User: The target is a DUF2380 domain-containing protein from Phyllobacteriaceae.

Target sequence: MAFLLTASLAVGITANTAHADGKAAVFEFELQHGELVPGVPSKKEAEDKRRAMVTERLRAHLANSGFDLVNTEPFAEKAAAANLQACGNCADDFARELGADYAFTGVVYKVSELVLSMSVLVHEAATSRPVTSATVDLRGNTDESWQRAIDYLYRNVLSARLEKLKK

Starting nanobody, numbered sequentially: QVQLVESGGGLVQAGGSLRLSCAASGSTISNHPMGWYRQAPGKERELVAAIGGELGNTYYADSVKGRFTISRDNAKNTVYLQMNSLKPEDTAVYYCAAIDPLRGKDYWGQGTQVTVSS

A model of the two together, with the target as the first chain:
């Protein structure tokens, strides 16, 4: 009379979901100016397209790294009407309502046509706490300089900082 | 809080030179874009020169290009504006500014007067 203890409890080792990085809400990049310059309508149109382009590239980088992106369209108008870097955590509120774990916000600060910087800020949506950020300079105000900046920011700065959060 | 203090302004003859300094305290500005602005009486403030963060790329307004040089000394947490070949039209209050794009906030100094006499 000896019942073998079922080792089926050892089979209860849960599958590691380490490649699931959580849900990310990635809001559209903002453009801020340090000084008024005479506006050129075609330049503003190009800058709006660059904002959209860097937003989509950040989304692609995060999705490729294992984040589950949430659809931010329900808050697109509210986000566009706010200054997400200074709205008292409104991006985090939007992210929570979308079921995201993280809110990603971005800004390009234009001092001049030759001196610009790009920043991404990452908050934990549930707590509104900043968890990391990244900032890089742009070499001028062109499609290429904006593309190089977001790719460099992600690959060389942000990705390593996001990996530290998983630990 | 970052505080910026300009110095080096004064009265100078046309053709002369001045070096403005913008010393930061309370935090480092080594990775912040920086700008020098000026405002003459009755005119709007204008960007004169700017320097990027880590790249250190520069910008100059056409009116000062070739005469003014912006530079940064990270060890001293200071940005300079070397102004050569000064003209009466350069007379203004000069302000430095540092940009913190993560906070959506600019920091400004109180300004230094530059007066160029003929």
């Amino acid at each position: 009379m000896a019942f073998l203890l079922t080792a089926s409890l050892a089979v209860g080792i849960t599958a590691n979901t380490a490649h699931a990085d959580g849900k990310a809400a990635v809001f559209e990049f903002e453009l801020q100016h340090g000084e008024l310059v005479p506006g050129v309508p075609s330049k503003k149109e190009a800058e709006d397209k660059r904002r959209a382009m860097v937003t989509e590239r950040l989304r692609a980088h995060l999705a490729n790294s294992g984040f589950d992106l949430v659809n931010t369209e329900p808050f697109a108008e509210k986000a566009a009407a706010a200054n997400l870097q200074a709205c008292g955590n409104c991006a985090d509120d939007f992210a929570r309502e979308l079921g995201a774990d993280y809110a990603f916000t971005g800004v390009v600060y234009k001092v001049s046509e030759l001196v610009l910087s790009m920043s991404v800020l990452v908050h934990e949506a549930a707590t509104s706490r900043p968890v990391t950020s990244a900032t890089v300079d742009l070499r001028g105000n062109t499609d290429e300089s904006w593309q190089r900046a977001i790719d460099y920011l992600y690959r060389n700065v942000l990705s390593a900082r996001l990996e530290k959060l998983k630990k | 809080q970052v505080q910026l203090v300009e110095s080096g302004g004064g009265l100078v003859q046309a053709g002369g030179s001045l070096r403005l300094s913008c010393a930061a305290s309370g935090s480092t500005i080594s990775n912040h874009p920086m700008g020098w602005y000026r405002q003459a009486p009755g005119k709007e403030r204008e960007l004169v020169a700017a320097i990027g963060g880590e790249l250190g790329n520069t910008y100059y307004a056409d009116s000062v290009k070739g005469r003014f040089t912006i530079s940064r000394d990270n060890a001293k947490n200071t940005v300079y504006l070397q102004m050569n070949s000064l003209k009466p039209e350069d007379t203004a209050v000069y302000y430095c500014a540092a940009i913190d794009p993560l906070r959506g906030k600019d920091y400004w100094g109180q300004g230094t007067q530059v007066t160029v006499s003929s």

Structures and outcomes here are computed, not measured, with each effect judged from a modelled interface.

Do L55S, Y59Q, I99D and L102Y together make the predicted association less stable?

Advisor: Yes, much less stable, and no reliable pose emerges. Originally, binder L55 in CDR2 rests against target D137 and R139, Y59 against target S112 and L114, and I99 in CDR3 against target Y109 and V111. Polar replacements may weaken this packing, but the changes cannot be separated.

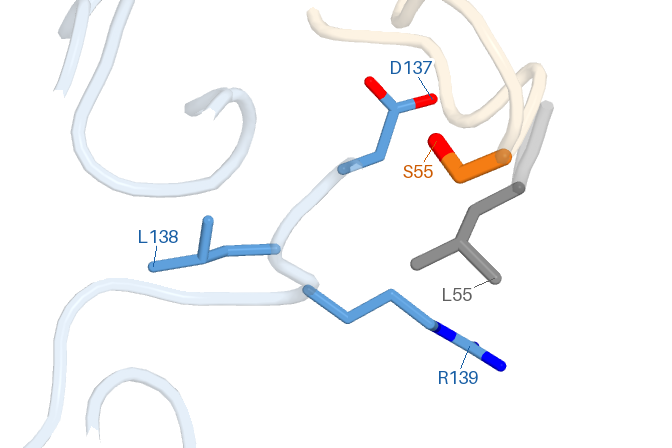
L55S near target D137 and R139, with the old side chain gray, the new one orange and target residues blue. The close-ups each come from a single predicted structure, whose polar contacts are dashed; only those that persist from model to model count as bonds in the text.

User: Should I prioritize L55W with L102Y?

Advisor: No, predicted binding falls sharply. Both leucines become bulky aromatics, including CDR3's L102, which only grazes target Q85, S133 and T135. Crowding is possible, but there is no dependable pose to show it.

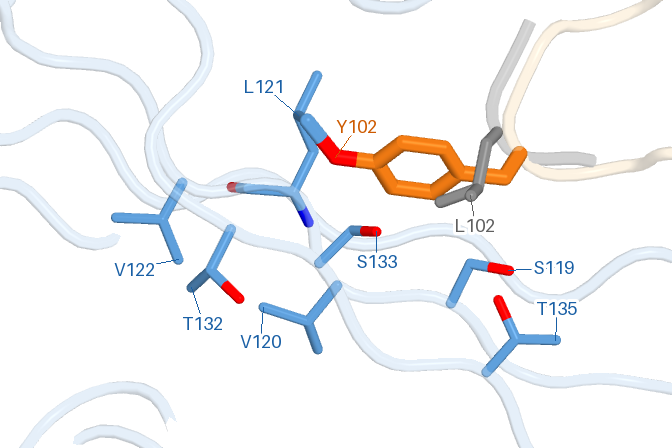
L102Y near target L121, S133 and T135.

User: Is the D106K variant predicted to bind more strongly or more weakly?

Advisor: More strongly, so it becomes the parent sequence. This CDR3 aspartate brushes target G34, while lysine also reaches target E35 and Y109. Reversing the charge near acidic E35 plausibly helps, although no salt bridge appears and binder Y37 and P101 lose packing.

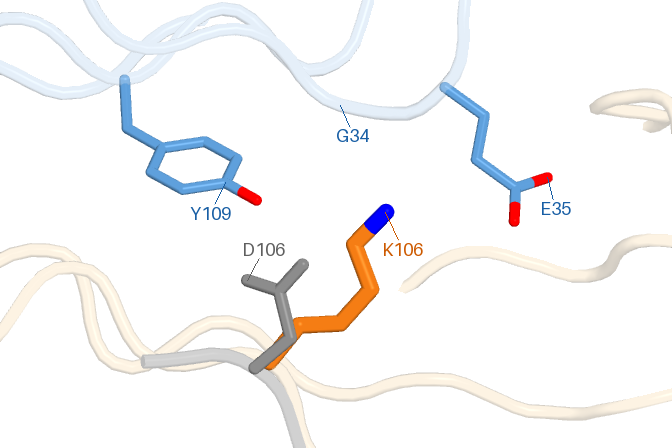
D106K beside target G34, E35 and Y109.

User: Is it correct that T58V outperforms the parent sequence?

Advisor: No, predicted performance is on par, so T58 stays. Either side chain at this CDR2 position only skims target L114 and V115, suggesting the hydroxyl matters little.

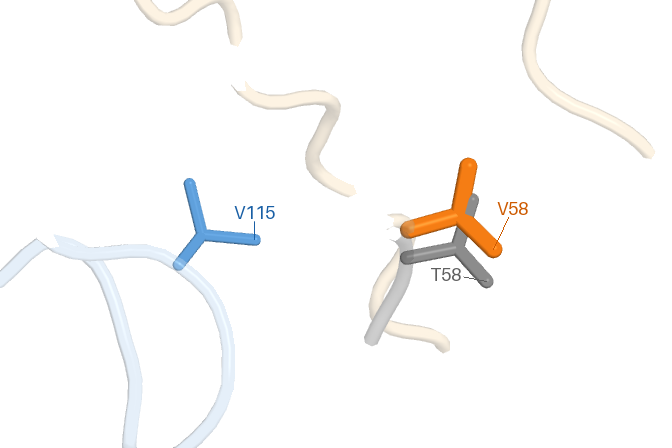
T58V beside target V115.

User: Could you check whether E54R with L102I gives the target a stronger partner?

Advisor: No, a weaker one is predicted. Binder position 54 keeps its backbone hydrogen bond to target D137, but arginine gains no salt bridge. In the parent sequence, L102 sits against target L121 and S133, which isoleucine touches only lightly. Either change could be responsible.

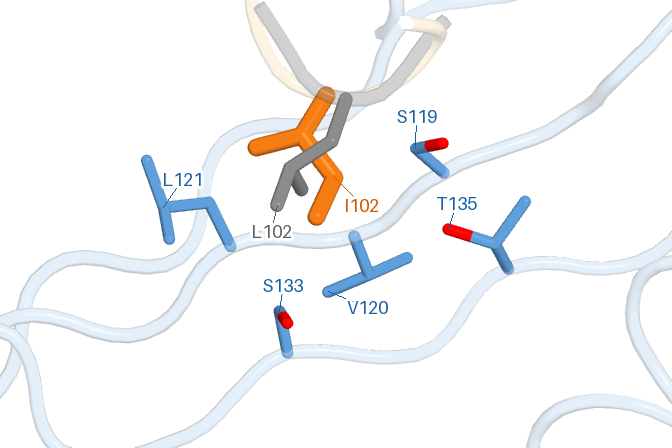
L102I near target S119, L121 and S133.

User: Do A50G, I51T, Y59I and G104L destabilize the modelled complex?

Advisor: Yes, greatly, leaving no trustworthy pose. Binder A50 normally lies against target V115, and Y59 against target S112 and L114, so trimming both may remove support. I51 and G104 have only marginal contacts to lose, though they could affect loop shape.

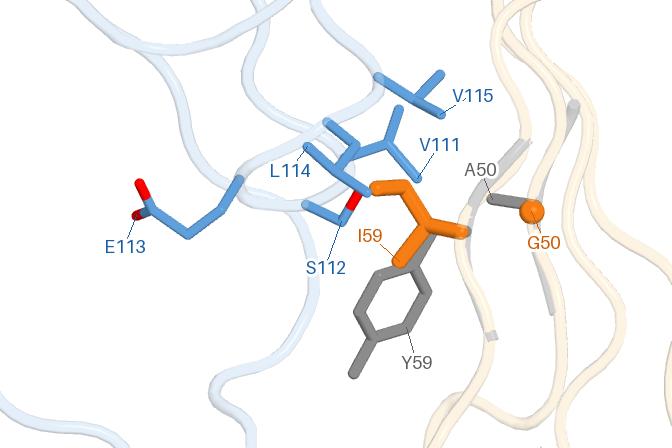
Y59I and A50G, laid onto the earlier pose, near target S112, L114 and V115.

User: Is L102F worth prioritizing?

Advisor: No, expected binding drops steeply. Leucine packs against target L121 and S133, whereas phenylalanine lies along target S133, A134 and T135. The ring apparently cannot reproduce leucine's hydrophobic fit with L121.

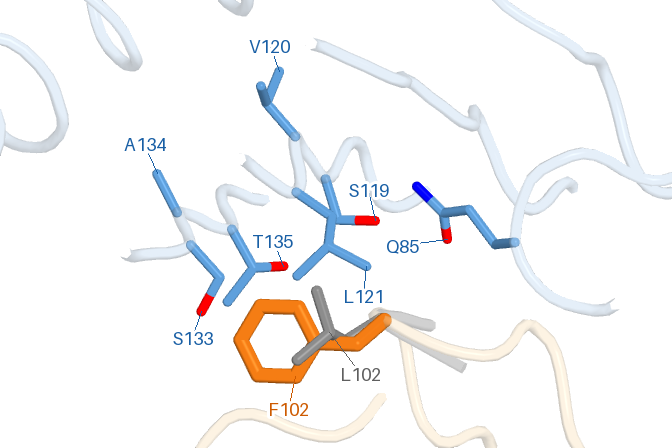
L102F near target L121, S133, A134 and T135.

User: Which describes the design with I51G, E54N, Y59M and L102I: stronger or weaker?

Advisor: Much weaker, by prediction. The pose shifts, and binder framework residue L47 leaves target V111. M59 keeps target L114 but loses S112, and I102 makes only glancing contacts. N54 retains the backbone bond to target D137, while position 51 still just brushes target V115. The loosening cannot be traced to one change.

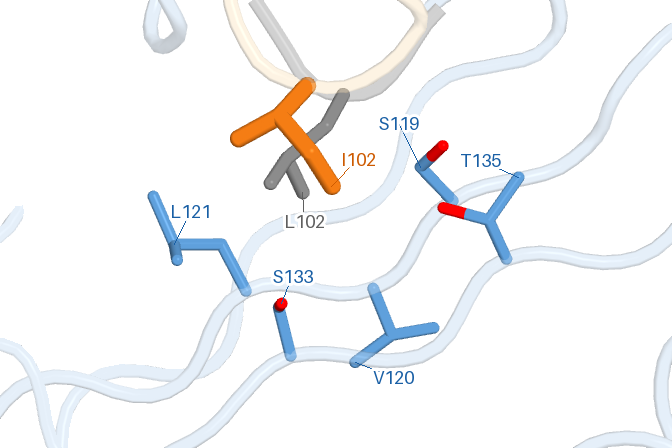
L102I near target L121, S133 and T135.

User: Does L102Y alone outperform the parent sequence?

Advisor: No, it is predicted to underperform by a wide margin. Tyrosine keeps target S133 but, like phenylalanine, loses packing with L121. A new backbone hydrogen bond from binder G104 to target Y109 does not compensate. Aromatic rings seem poorly suited here.

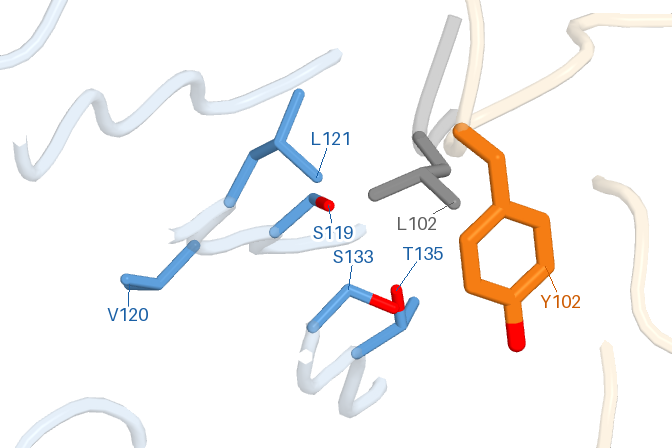
L102Y near target L121 and S133.

User: Do P33I and G53R give the target a stronger partner?

Advisor: Yes, a stronger one is predicted, and both join the parent sequence. In CDR1, isoleucine packs against target V111 and V115, hydrophobic residues that proline only grazes. In CDR2, arginine keeps glycine's backbone bond to target D137, adds a salt bridge to it, and lies against target T135, hydrogen-bonding to its backbone. Binder L47, A50 and Y59 lose some packing, while N57, P101 and L102 gain contacts. Both changes plausibly contribute.

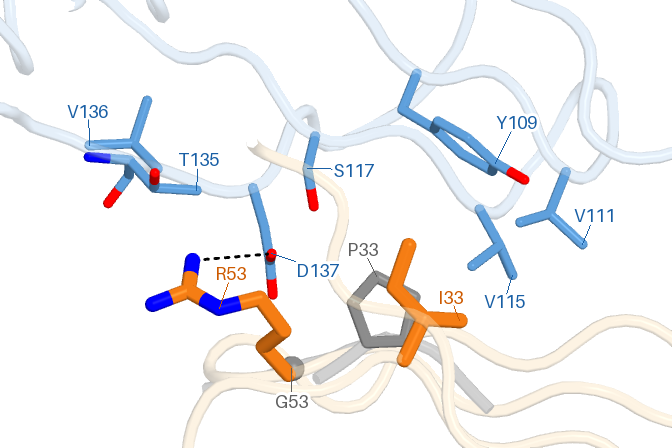
G53R and P33I with target V111, V115, T135 and D137.

User: Do G52Q, R53Y, P101A and L102K make the association less stable?

Advisor: Yes, far less in the prediction, which yields no convincing pose. Tyrosine cannot supply binder R53's salt bridge, and alanine offers less surface where P101 meets target Y109 and S117. Lysine brings charge to L102's spot by target S119, and glutamine adds bulk near target V115 and D137. Any of these could hurt.

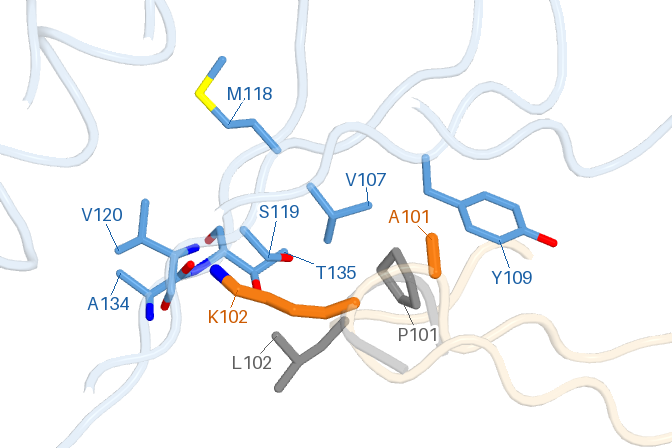
L102K and P101A, laid onto the earlier pose, near target Y109, S119 and T135.

User: Should I prioritize H32Y, E54Q, L102I and K105Y together?

Advisor: Yes, predicted binding rises, and all four enter the parent sequence. Binder Q54 adds packing and another hydrogen bond with target D137, perhaps because removing a negative charge eases the approach to aspartate. I102 packs against target Q85, S119 and L121, where leucine engages only S119. Binder R103 gains a hydrogen bond to target Q85's backbone, though R53 loses its salt bridge. Positions 32 and 105 have no lasting contact before or after. Since L102I also appears in weaker designs, its value may depend on context.

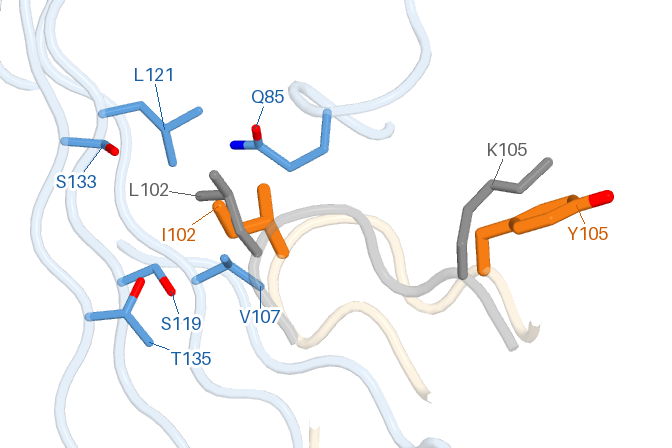
L102I and K105Y, with target Q85, S119 and L121.

User: Is the design with G52S, R53M, L55W and Y59R stronger or weaker?

Advisor: It is predicted to be far weaker, with no settled pose. Binder residues 52, 53 and 55 lie by target D137, and Y59 rests on target V37 and S112. Methionine lacks arginine's hydrogen-bonding group and tryptophan may crowd the loop, but neither effect is isolated.

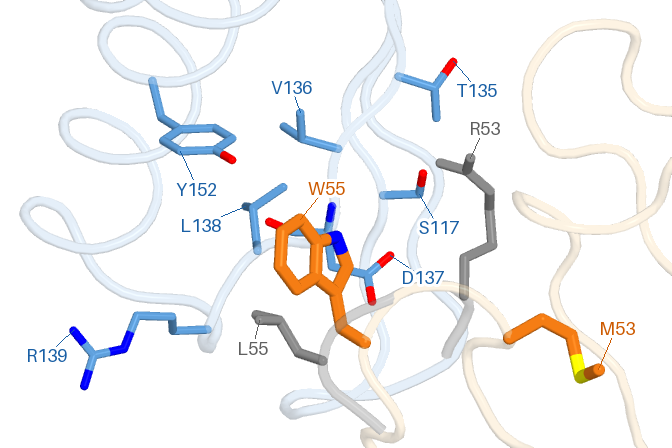
L55W and R53M, laid onto the earlier pose, near target T135, D137 and R139.

User: Is it correct that R53N, T58L, R103Y and G104L outperform the parent sequence?

Advisor: No, they are expected to underperform. The shorter N53 keeps the backbone bond to target D137 but loses target T135. Y103 trades a hydrogen bond with target Q85 for packing on L121, and binder I102 also loses its Q85 packing. L58 stays peripheral, while L104 gains target Q32 and Y109. The losses may outweigh the gains, even with binder Q54 and P101 picking up target T135.

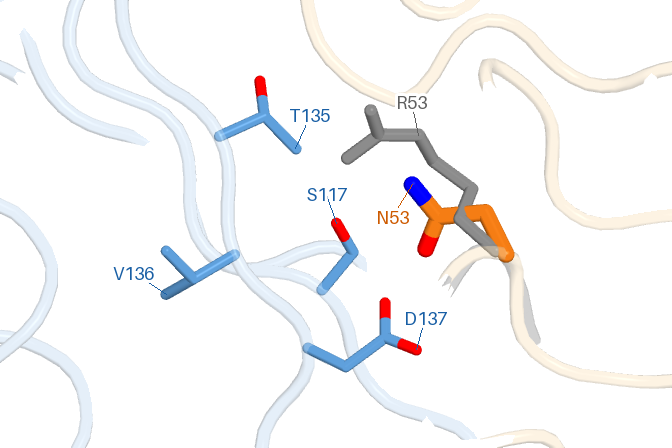
R53N near target T135 and D137.

User: Could you check whether T58Y, Y59S, P101A and I102P make a stronger partner?

Advisor: No, the prediction is a weaker one. Binder A101 loosens on target S117, P102 keeps target S119 and L121 but loses Q85, and R103's bond to Q85 disappears. S59 gives up target V37 while hydrogen-bonding to S112 and packing on L114; Y58 remains marginal. New contacts form elsewhere, so a weakened CDR3 grip is only a possible explanation.

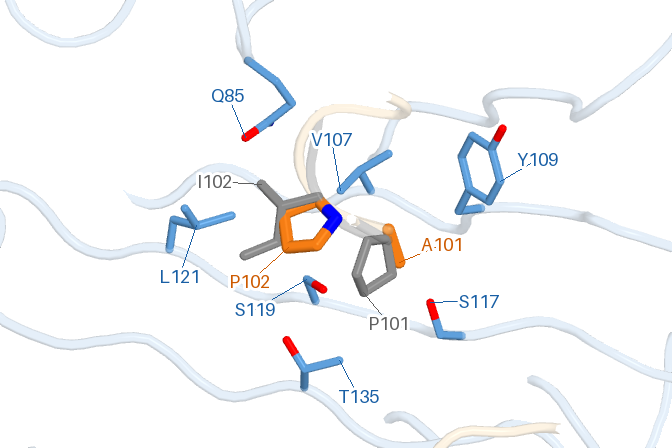
I102P and P101A near target Q85, S117, S119 and L121.

User: Which design is best overall, and what does this target want?

Advisor: The best carries H32Y, P33I, G53R, E54Q, L102I, K105Y and D106K. It has a confidently modelled interface and is predicted to bind far better than the starting nanobody.

Its sequence is: QVQLVESGGGLVQAGGSLRLSCAASGSTISNYIMGWYRQAPGKERELVAAIGRQLGNTYYADSVKGRFTISRDNAKNTVYLQMNSLKPEDTAVYYCAAIDPIRGYKYWGQGTQVTVSS

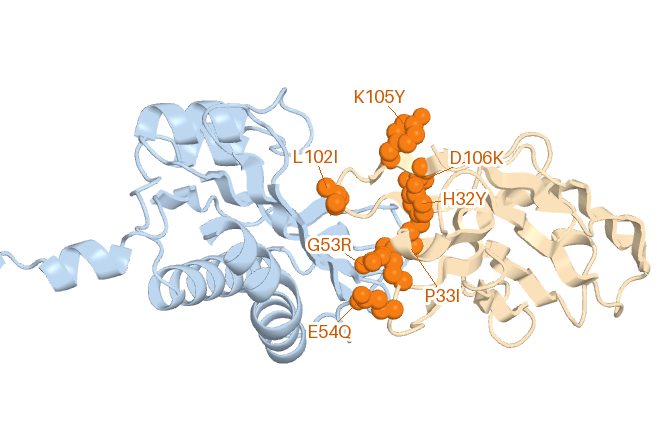
The final complex, with the target pale blue, the binder pale orange and changed side chains as orange spheres.

The predictions favor a CDR2 that hydrogen-bonds along the target's T135–D137 strand, with long, polar R53, neutral Q54 and L55 packed against target D137 and R139. Binder N57 bonds to the backbone of target L114 and R139, and Y59 covers target V37 and S112.

They also favor compact hydrophobic side chains: binder I33 and I99 by target Y109, P101 on target S117, and a branched aliphatic residue at 102 by target S119 and L121. At the edges, binder R103 bonds to target Q85 and Y37 to target E35, and lysine is preferred over aspartate at 106.

The clearest thing to avoid is phenylalanine or tyrosine at binder position 102, while valine at 58 is neutral. Replacing R53, L55, Y59 or P101 also looks risky, though that evidence comes only from combined changes.